Client: The target is a cyclic nucleotide-binding domain-containing protein from Roseobacteraceae, with this sequence: MPNDSFKDFATSLYSPAERIEEIIPDDLTDLAHVTRALNVSVAGTVRVITAGGDESDVFIAAGVPFPLRVTRVLATGTSATGIRGLY

The starting minibinder is: SKDEKKVERLVKEGLKNSKVLSKEAKQEIRDLWNLIKASPKYKAQVAAMFKEMAKGVSPNDLNAQRTLALQAVLAVAAKNGLFDKLAKMKQ

The two are predicted to dock like this:
């Protein structure tokens, strides 16, 4: 991967998001942008591919933004609904 | 209390074992947790928040339990202005 300018731009957990977009889980399609955090309307498991390339599950409570840099949210393995990416 | 001791263990485990959080995110959550641990009031709030969030989640689902403990820390930190406090301490 070329030099990751996000690594040089320290994005803290308290930085306000510039954009919020609904994410429709999709096993085959990457998100248009890498998220800074995920939020959900209904608690559940979110299966993701992280910016680091790992595919993993995370259980996310409703209404609490979770600081994840994510490139894809999979439909298979995701039970949470109302998923939003914060950028 | 037993609830507070459980949450402390889960926070430590969550920070150690998370594969989805960046090193930077882990460190900031750790710093927030250190502020919370210094306050009996905030420790109690995290335990109560975790208990509410974990309703309906199996205690044997260790990944979910650990991740919820971290989220309880974040929620209490937001409610009590601890993100701002931590940012000022780093300046």
């Amino acid at each position: 991967m070329p030099n990751d300018s996000f690594k040089d731009f320290a994005t803290s957990l308290y930085s306000p998001a510039e954009r919020i977009e609904e994410i429709i889980p999709d096993d085959l399609t990457d998100l248009a942008h890498v998220t800074r955090a995920l939020n959900v309307s209904v608690a559940g498991t979110v299966r993701v591919i992280t910016a680091g390339g790992d595919e993993s599950d995370v259980f996310i409570a409703a209404g609490v933004p979770f600081p994840l840099r994510v490139t894809r949210v999979l439909a298979t393995g995701t039970s949470a609904t109302g998923i939003r990416g914060l950028y | 209390s037993k609830d507070e001791k459980k949450v402390e263990r889960l926070v430590k485990e969550g920070l150690k074992n998370s594969k989805v959080l960046s090193k930077e995110a882990k460190q900031e959550i750790r710093d927030l947790w250190n502020l919370i641990k210094a306050s009996p009031k905030y420790k109690a709030q995290v335990a109560a928040m975790f208990k509410e969030m974990a309703k309906g989640v199996s205690p044997n689902d260790l990944n979910a339990q650990r991740t919820l403990a971290l989220q309880a820390v974040l929620a209490v930190a937001a409610k009590n202005g601890l993100f701002d406090k931590l940012a000022k301490m780093k300046q």

Consultant: Every structure and every change in binding here is a computer prediction rather than a measurement.

Client: Binder Ala25, in helix 2, only grazes target Leu13 and Pro67. With methionine in its place, what would you anticipate?

Consultant: Essentially no change in predicted binding, so the starting design remains the incumbent. Met25 reaches target Phe9 and Pro67, but binder Val20, Leu21 and Glu28 lose some contacts, which may cancel the gain.

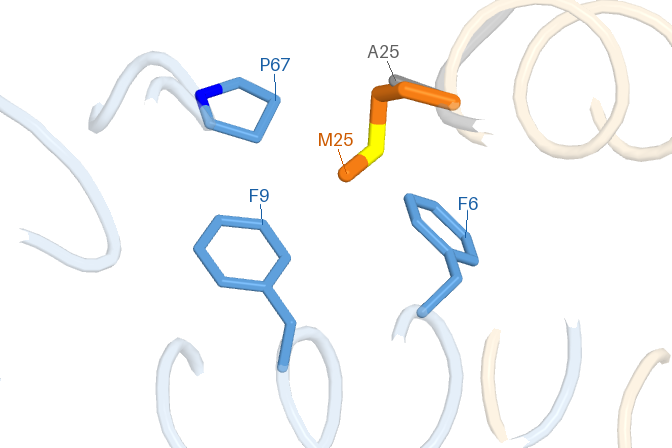
Methionine in place of Ala25 near target Phe6, Phe9 and Pro67, with the old binder overlaid on the new pose, the old side chain gray, the new orange and target residues blue. Here and below, any dashes link polar atoms that lie close in one sampled model; the text goes by what most predictions agree on, which may be fewer bonds.

Client: Binder Leu21, in a loop, touches target Phe66 and Pro67, and binder Phe83, in helix 5, touches target Tyr14. Does phenylalanine in place of Leu21, with tryptophan in place of Phe83, make a stronger binder?

Consultant: No, it is predicted to bind about as well, and neither mutation is kept. Phe21 meets target Leu13, Phe66 and Leu68, while Trp83 stays on Tyr14. Binder Glu28 gains a hydrogen bond and Gln71 loses one, perhaps an even trade.

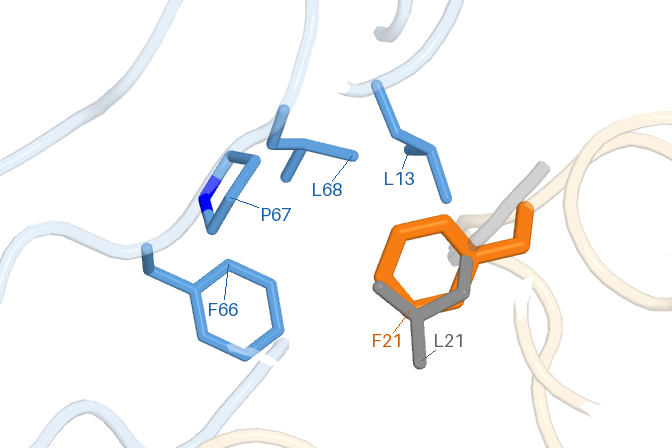
Phenylalanine in place of Leu21, with target Leu13, Phe66, Pro67 and Leu68.

Client: Will methionine in place of binder Leu21, against that same Phe66 and Pro67, bind worse?

Consultant: Yes, worse in the prediction. Met21 keeps target Phe66 but loses Pro67. A flexible, unbranched chain may fit here less snugly than leucine.

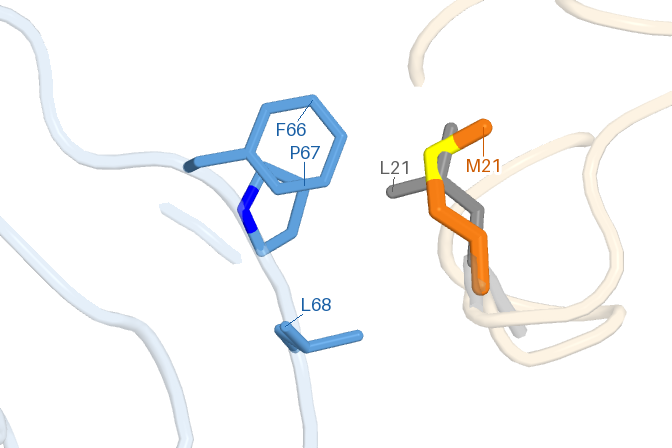
Methionine in place of Leu21, with target Phe66, Pro67 and Leu68.

Client: Binder Glu28, in helix 2, touches target Leu13 and Tyr14 and hydrogen-bonds to Leu13's backbone. Binder Gln71, in helix 4, bonds to the backbone of target Phe59 and Ala61. Does aspartate in place of Glu28, with arginine in place of Gln71, outperform the incumbent?

Consultant: No, it is predicted to underperform badly, with no reliable bound structure. Aspartate may be too short, or arginine too long, to keep those bonds.

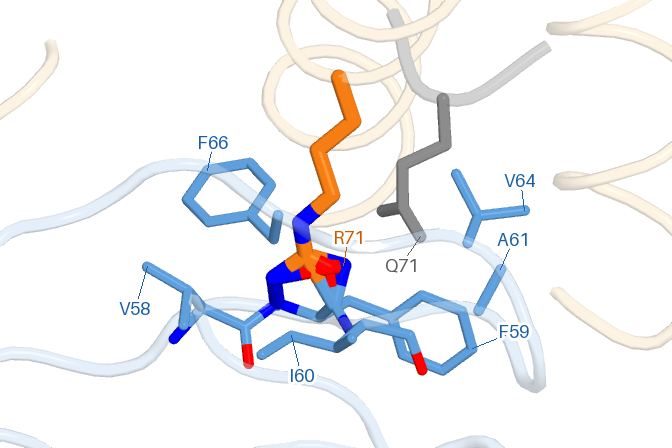
Arginine in place of Gln71, with target Phe59, Ile60, Ala61 and Phe66.

Client: What would you expect from valine in place of binder Ala25, which just brushes target Leu13 and Pro67?

Consultant: A predicted improvement, and this mutant becomes the incumbent. Val25 rests against both residues, although binder Val20 loses target Thr50 and binder Leu21 loses Pro67. A compact, branched side chain seems to fill the gap better than long methionine.

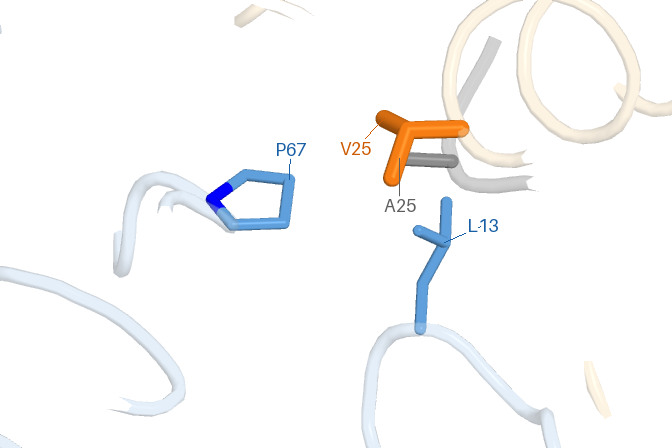
Valine in place of Ala25, with target Leu13 and Pro67.

Client: Binder Glu28 now touches target Leu13, and binder Met53, in helix 3, covers target Ala61 and Val64. Is binding stronger with valine in place of Glu28 and glycine in place of Met53?

Consultant: No, it is computed to be far weaker. Val28 meets target Phe6, Phe9 and Leu13, but Gly53 makes no lasting contact, and binder Gln71 loses its bond to target Phe59. Glycine removes packing and may loosen the helix, though either mutation could be responsible.

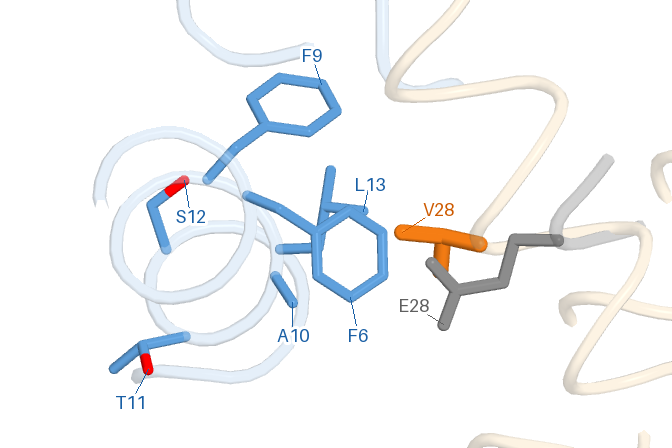
Valine in place of Glu28, with target Phe6, Phe9 and Leu13.

Client: Binder Val20, in the loop, lies against target Val58 and Phe66. Will serine in place of Val20 bind worse, together with glutamine in place of Glu28 beside target Leu13?

Consultant: Yes, far worse by prediction, and no dependable complex emerges. Polar serine probably suits that greasy patch poorly, but its effect can't be separated from the lost charge at position 28.

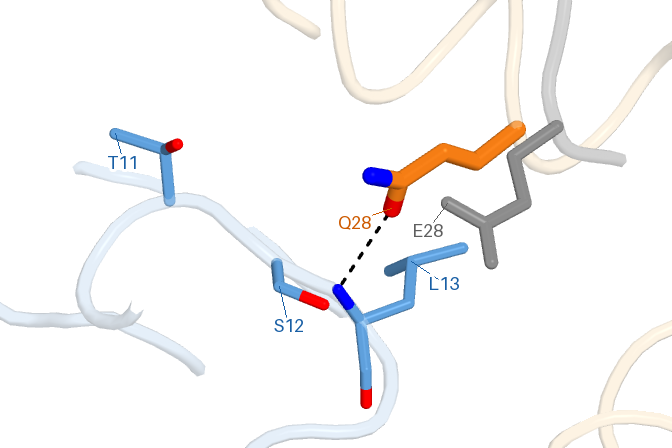
Glutamine in place of Glu28, with target Thr11, Ser12 and Leu13.

Client: The binder's loop residue Lys19 skims target Asp54, and its Ala75, in helix 4, touches target Val64. Does methionine in place of Lys19, with proline in place of Ala75, beat the incumbent?

Consultant: No, its modelled binding falls far short. Met19 still only skims Asp54, and Pro75 hardly reaches Val64. Proline lacks the backbone hydrogen that a helix uses, so it may distort helix 4.

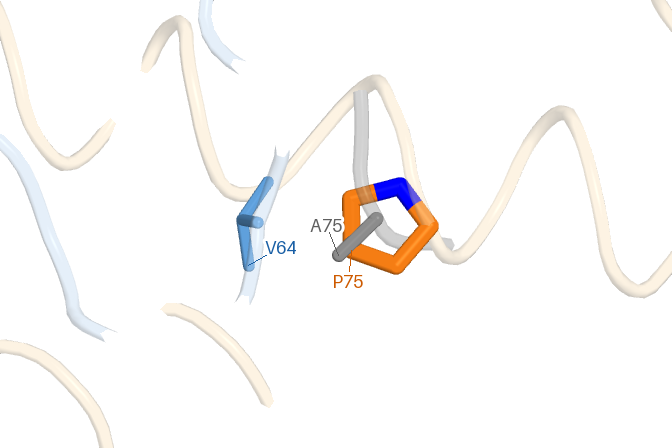
Proline in place of Ala75, with target Val64.

Client: Binder Leu68, in helix 4, presses on target Phe59 and Ala61. What do you anticipate with alanine in its place?

Consultant: A large predicted decline. Ala68 has no stable contact, and binder Gln71 swaps its backbone bond with target Phe59 for one with Val64. As this is the only mutation, leucine's hydrophobic bulk appears central to the interface.

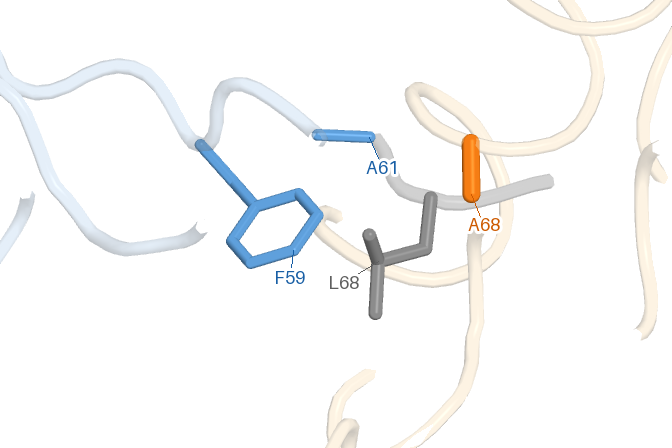
Alanine in place of binder Leu68, with target Phe59 and Ala61.

Client: Binder Leu21 now rests on target Phe66 alone. Does asparagine in its place give a stronger binder?

Consultant: No, a much weaker one is predicted, with no trustworthy placement on the target. A polar amide is probably a poor partner for that aromatic ring.

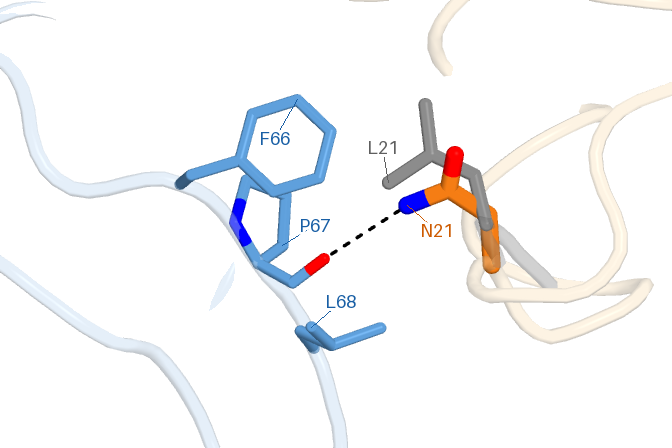
Asparagine in place of Leu21, with target Phe66, Pro67 and Leu68.

Client: Binder Ala64, in helix 4, touches target Phe59. Is methionine in its place going to hurt binding?

Consultant: Yes, predicted binding is worse. Met64 still touches Phe59, but binder Val57, Thr67 and Leu68 lose target Phe59, Phe66 and Ala61 respectively. The extra bulk may push its neighbours away.

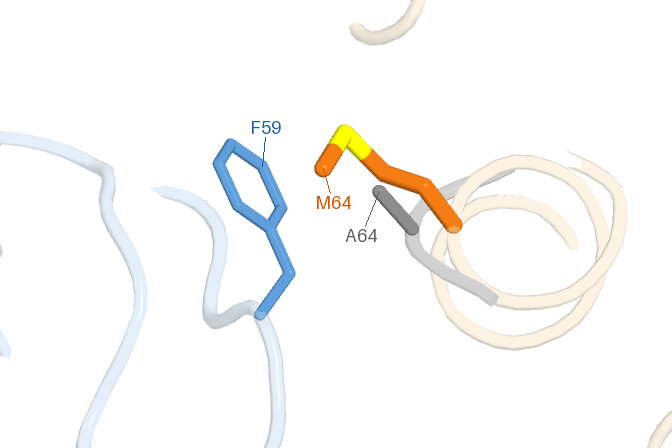
Methionine in place of Ala64, with target Phe59.

Client: Does arginine in place of binder Leu21, on target Phe66, outperform the incumbent?

Consultant: No, it is expected to do far worse, and its bound position is uncertain. Charge seems as unwelcome as asparagine's polarity; of the replacements, only phenylalanine keeps pace, and that is alongside another mutation.

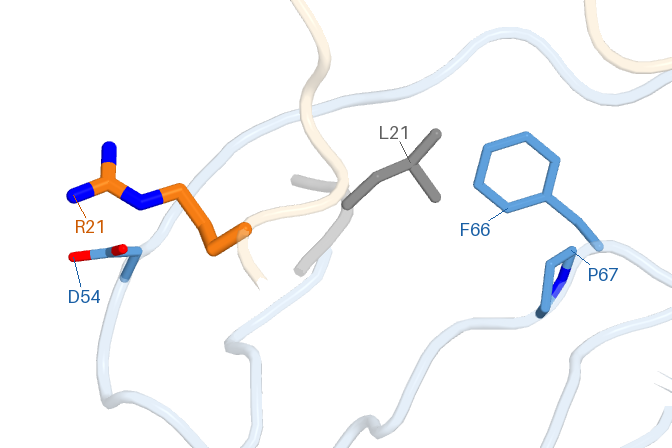
Arginine in place of Leu21, overlaid on the incumbent's pose, with target Asp54, Phe66 and Pro67.

Client: Binder Val20 touches target Val58 and Phe66, and binder Leu68 touches target Phe59 and Ala61. What would tryptophan in place of Val20 and tyrosine in place of Leu68 do?

Consultant: Predicted binding declines steeply, leaving no credible complex to inspect. Either large ring could overcrowd a site that fits a smaller, branched side chain.

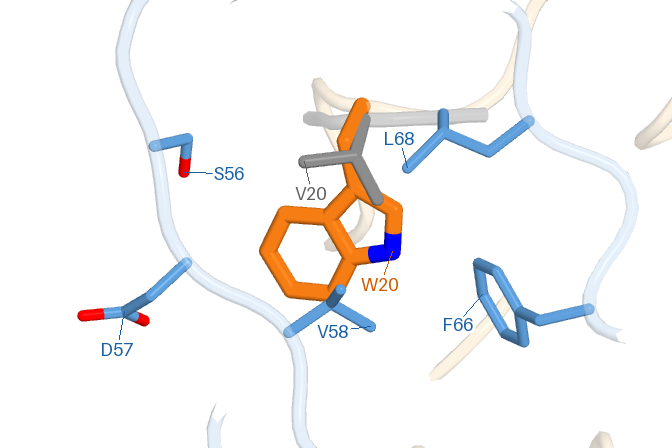
Tryptophan in place of Val20, overlaid on the incumbent's pose, with target Ser56, Val58, Phe66 and Leu68.

Client: Binder Asn17, in helix 1, has no regular target contact, while binder Thr67, in helix 4, touches target Phe66. Is the mutant with threonine in place of Asn17 and alanine in place of Thr67 stronger?

Consultant: Yes, it is predicted to be stronger, and both mutations join Val25 in the incumbent. Thr17 stays off the target, Ala67 grazes target Val58 and Phe59, and binder Val20 gains target Ser56. These contacts don't clearly explain the gain or say which mutation supplies it.

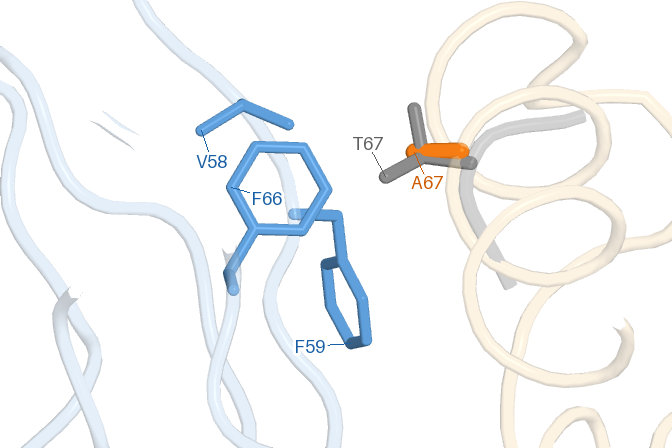
Alanine in place of Thr67, with target Val58, Phe59 and Phe66.

Client: Besides its backbone bonds, binder Gln71 touches target Ile60 and Phe66, while binder Phe83 now touches target Leu13 and Tyr14. Will methionine in place of Gln71, with leucine in place of Phe83, bind worse?

Consultant: Yes, far worse in the model, without a convincing bound arrangement. Methionine resembles glutamine in size but lacks its hydrogen-bonding amide, a plausible cause, though Leu83 may contribute.

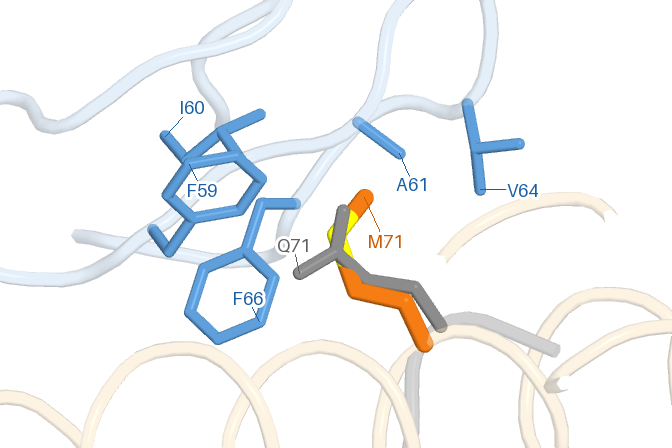
Methionine in place of Gln71, with target Phe59, Ile60, Ala61 and Phe66.

Client: Take lysine in place of that backbone-bonding Gln71, and leucine in place of binder Ala75, which touches target Val64. Does this mutant outdo the incumbent?

Consultant: No, it is predicted to lag far behind, and its placement is unreliable. Lysine can't both donate and accept hydrogen bonds as glutamine does, and leucine may crowd Val64.

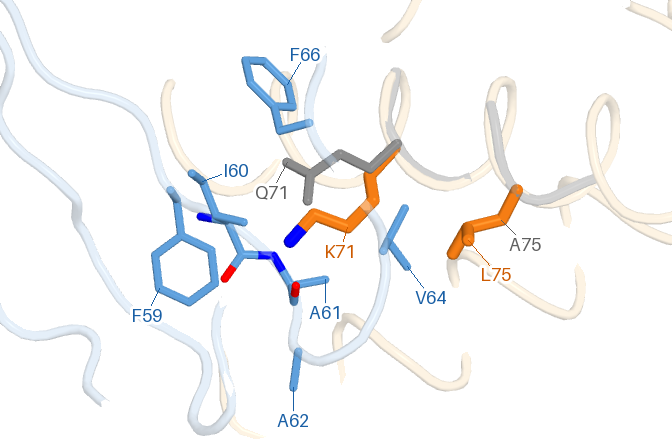
Lysine in place of Gln71 and leucine in place of Ala75, overlaid on the incumbent's pose, with target Phe59, Ala61, Val64 and Phe66.

Client: Binder Ala78, in helix 4, makes no consistent contact, and binder Phe83 lies on target Leu13 and Tyr14. What do you expect from arginine in place of Ala78 and valine in place of Phe83?

Consultant: An improvement in computed binding, so both enter the incumbent. Arg78 lies along target Pro65 and hydrogen-bonds to its backbone, Val83 keeps Leu13 and Tyr14, and binder Gln71 gains target Val64. Arginine's reach plausibly helps, but the mutations aren't assessed separately.

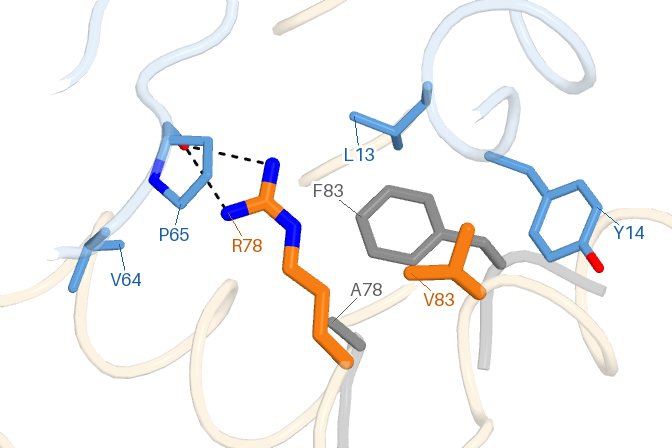
Valine in place of Phe83 and arginine in place of Ala78, with target Leu13, Tyr14, Val64 and Pro65.

Client: Binder Leu70, also in helix 4, has no persistent target contact. Is binding stronger with isoleucine in place of Leu70 and methionine in place of Arg78, the partner of target Pro65?

Consultant: No, it is predicted to be weaker. Ile70 stays off the target, and Met78 only brushes target Val64 and Pro65. The lost hydrogen bond is a likely cause, although isoleucine could also disturb the helix.

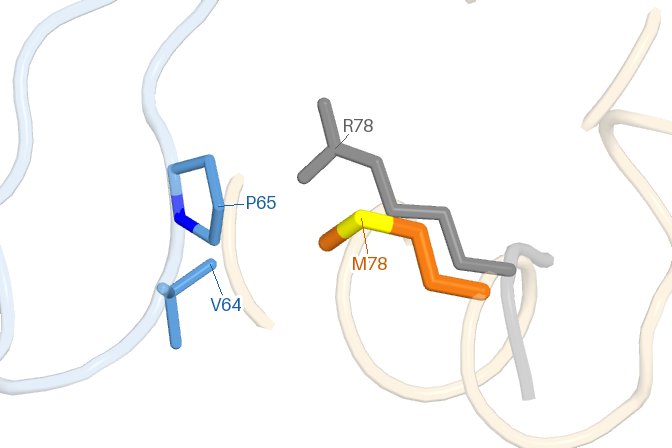
Methionine in place of Arg78, with target Val64 and Pro65.

Client: Binder Glu28 now touches target Leu13 and bonds to target Ala10's backbone, while binder Gln71 still bonds to target Phe59 and Ala61. Will arginine in place of Glu28, with glutamate in place of Gln71, bind worse?

Consultant: Yes, far worse by prediction, with no well-defined complex. Glutamate keeps glutamine's shape but can't donate a hydrogen bond to a backbone carbonyl. That may matter, as may the reversed charge at position 28.

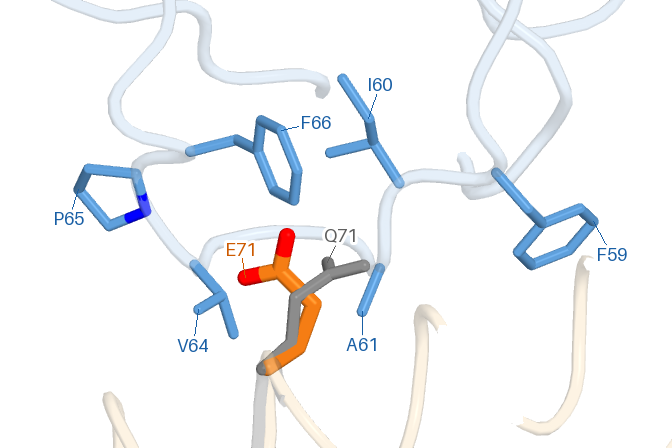
Glutamate in place of Gln71, overlaid on the incumbent's pose, with target Phe59, Ile60, Ala61, Val64 and Phe66.

Client: Which design is best overall?

Consultant: The one carrying Thr17, Val25, Ala67, Arg78 and Val83. It is predicted to bind far better than the start, with a confidently modelled interface: SKDEKKVERLVKEGLKTSKVLSKEVKQEIRDLWNLIKASPKYKAQVAAMFKEMAKGVSPNDLNAQRALALQAVLAVARKNGLVDKLAKMKQ

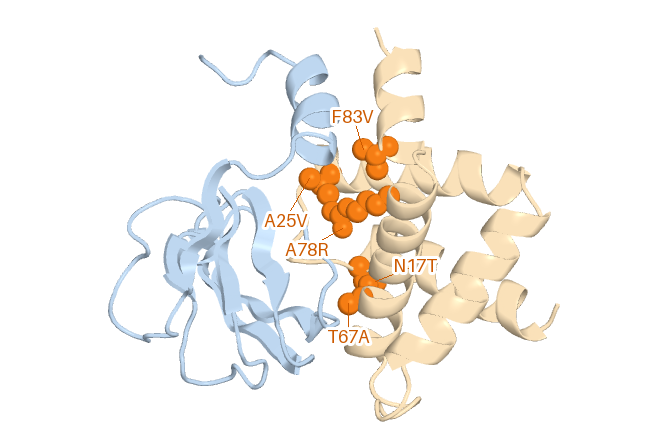
The whole final complex, with the target pale blue, the binder pale orange and side chains that differ from the start as orange spheres.

Client: So what does this target want from a binder?

Consultant: The predictions favor closely fitted hydrophobic side chains, plus hydrogen bonds to the target's backbone. On binder helix 4, that means leucine at 68 against target Phe59 and Ala61, and glutamine at 71 bonding to their backbone. Every mutant replacing Gln71 fares far worse, though each carries a second mutation, and the same holds for Glu28. Arginine at 78 appears to add a useful bond to target Pro65.

Elsewhere, they favor binder Val20 and Leu21 around target Phe66, Val25 on target Pro67, Met53 on target Ala61, and a hydrophobic residue at 83 on target Leu13 and Tyr14, where valine suffices. They disfavor polar or charged residues at binder position 21, added bulk at 64 and trimming Leu68 to alanine. Less certainly, since the evidence comes from paired mutations, they argue against serine or tryptophan at 20, glycine at 53, tyrosine at 68, and proline or leucine at 75.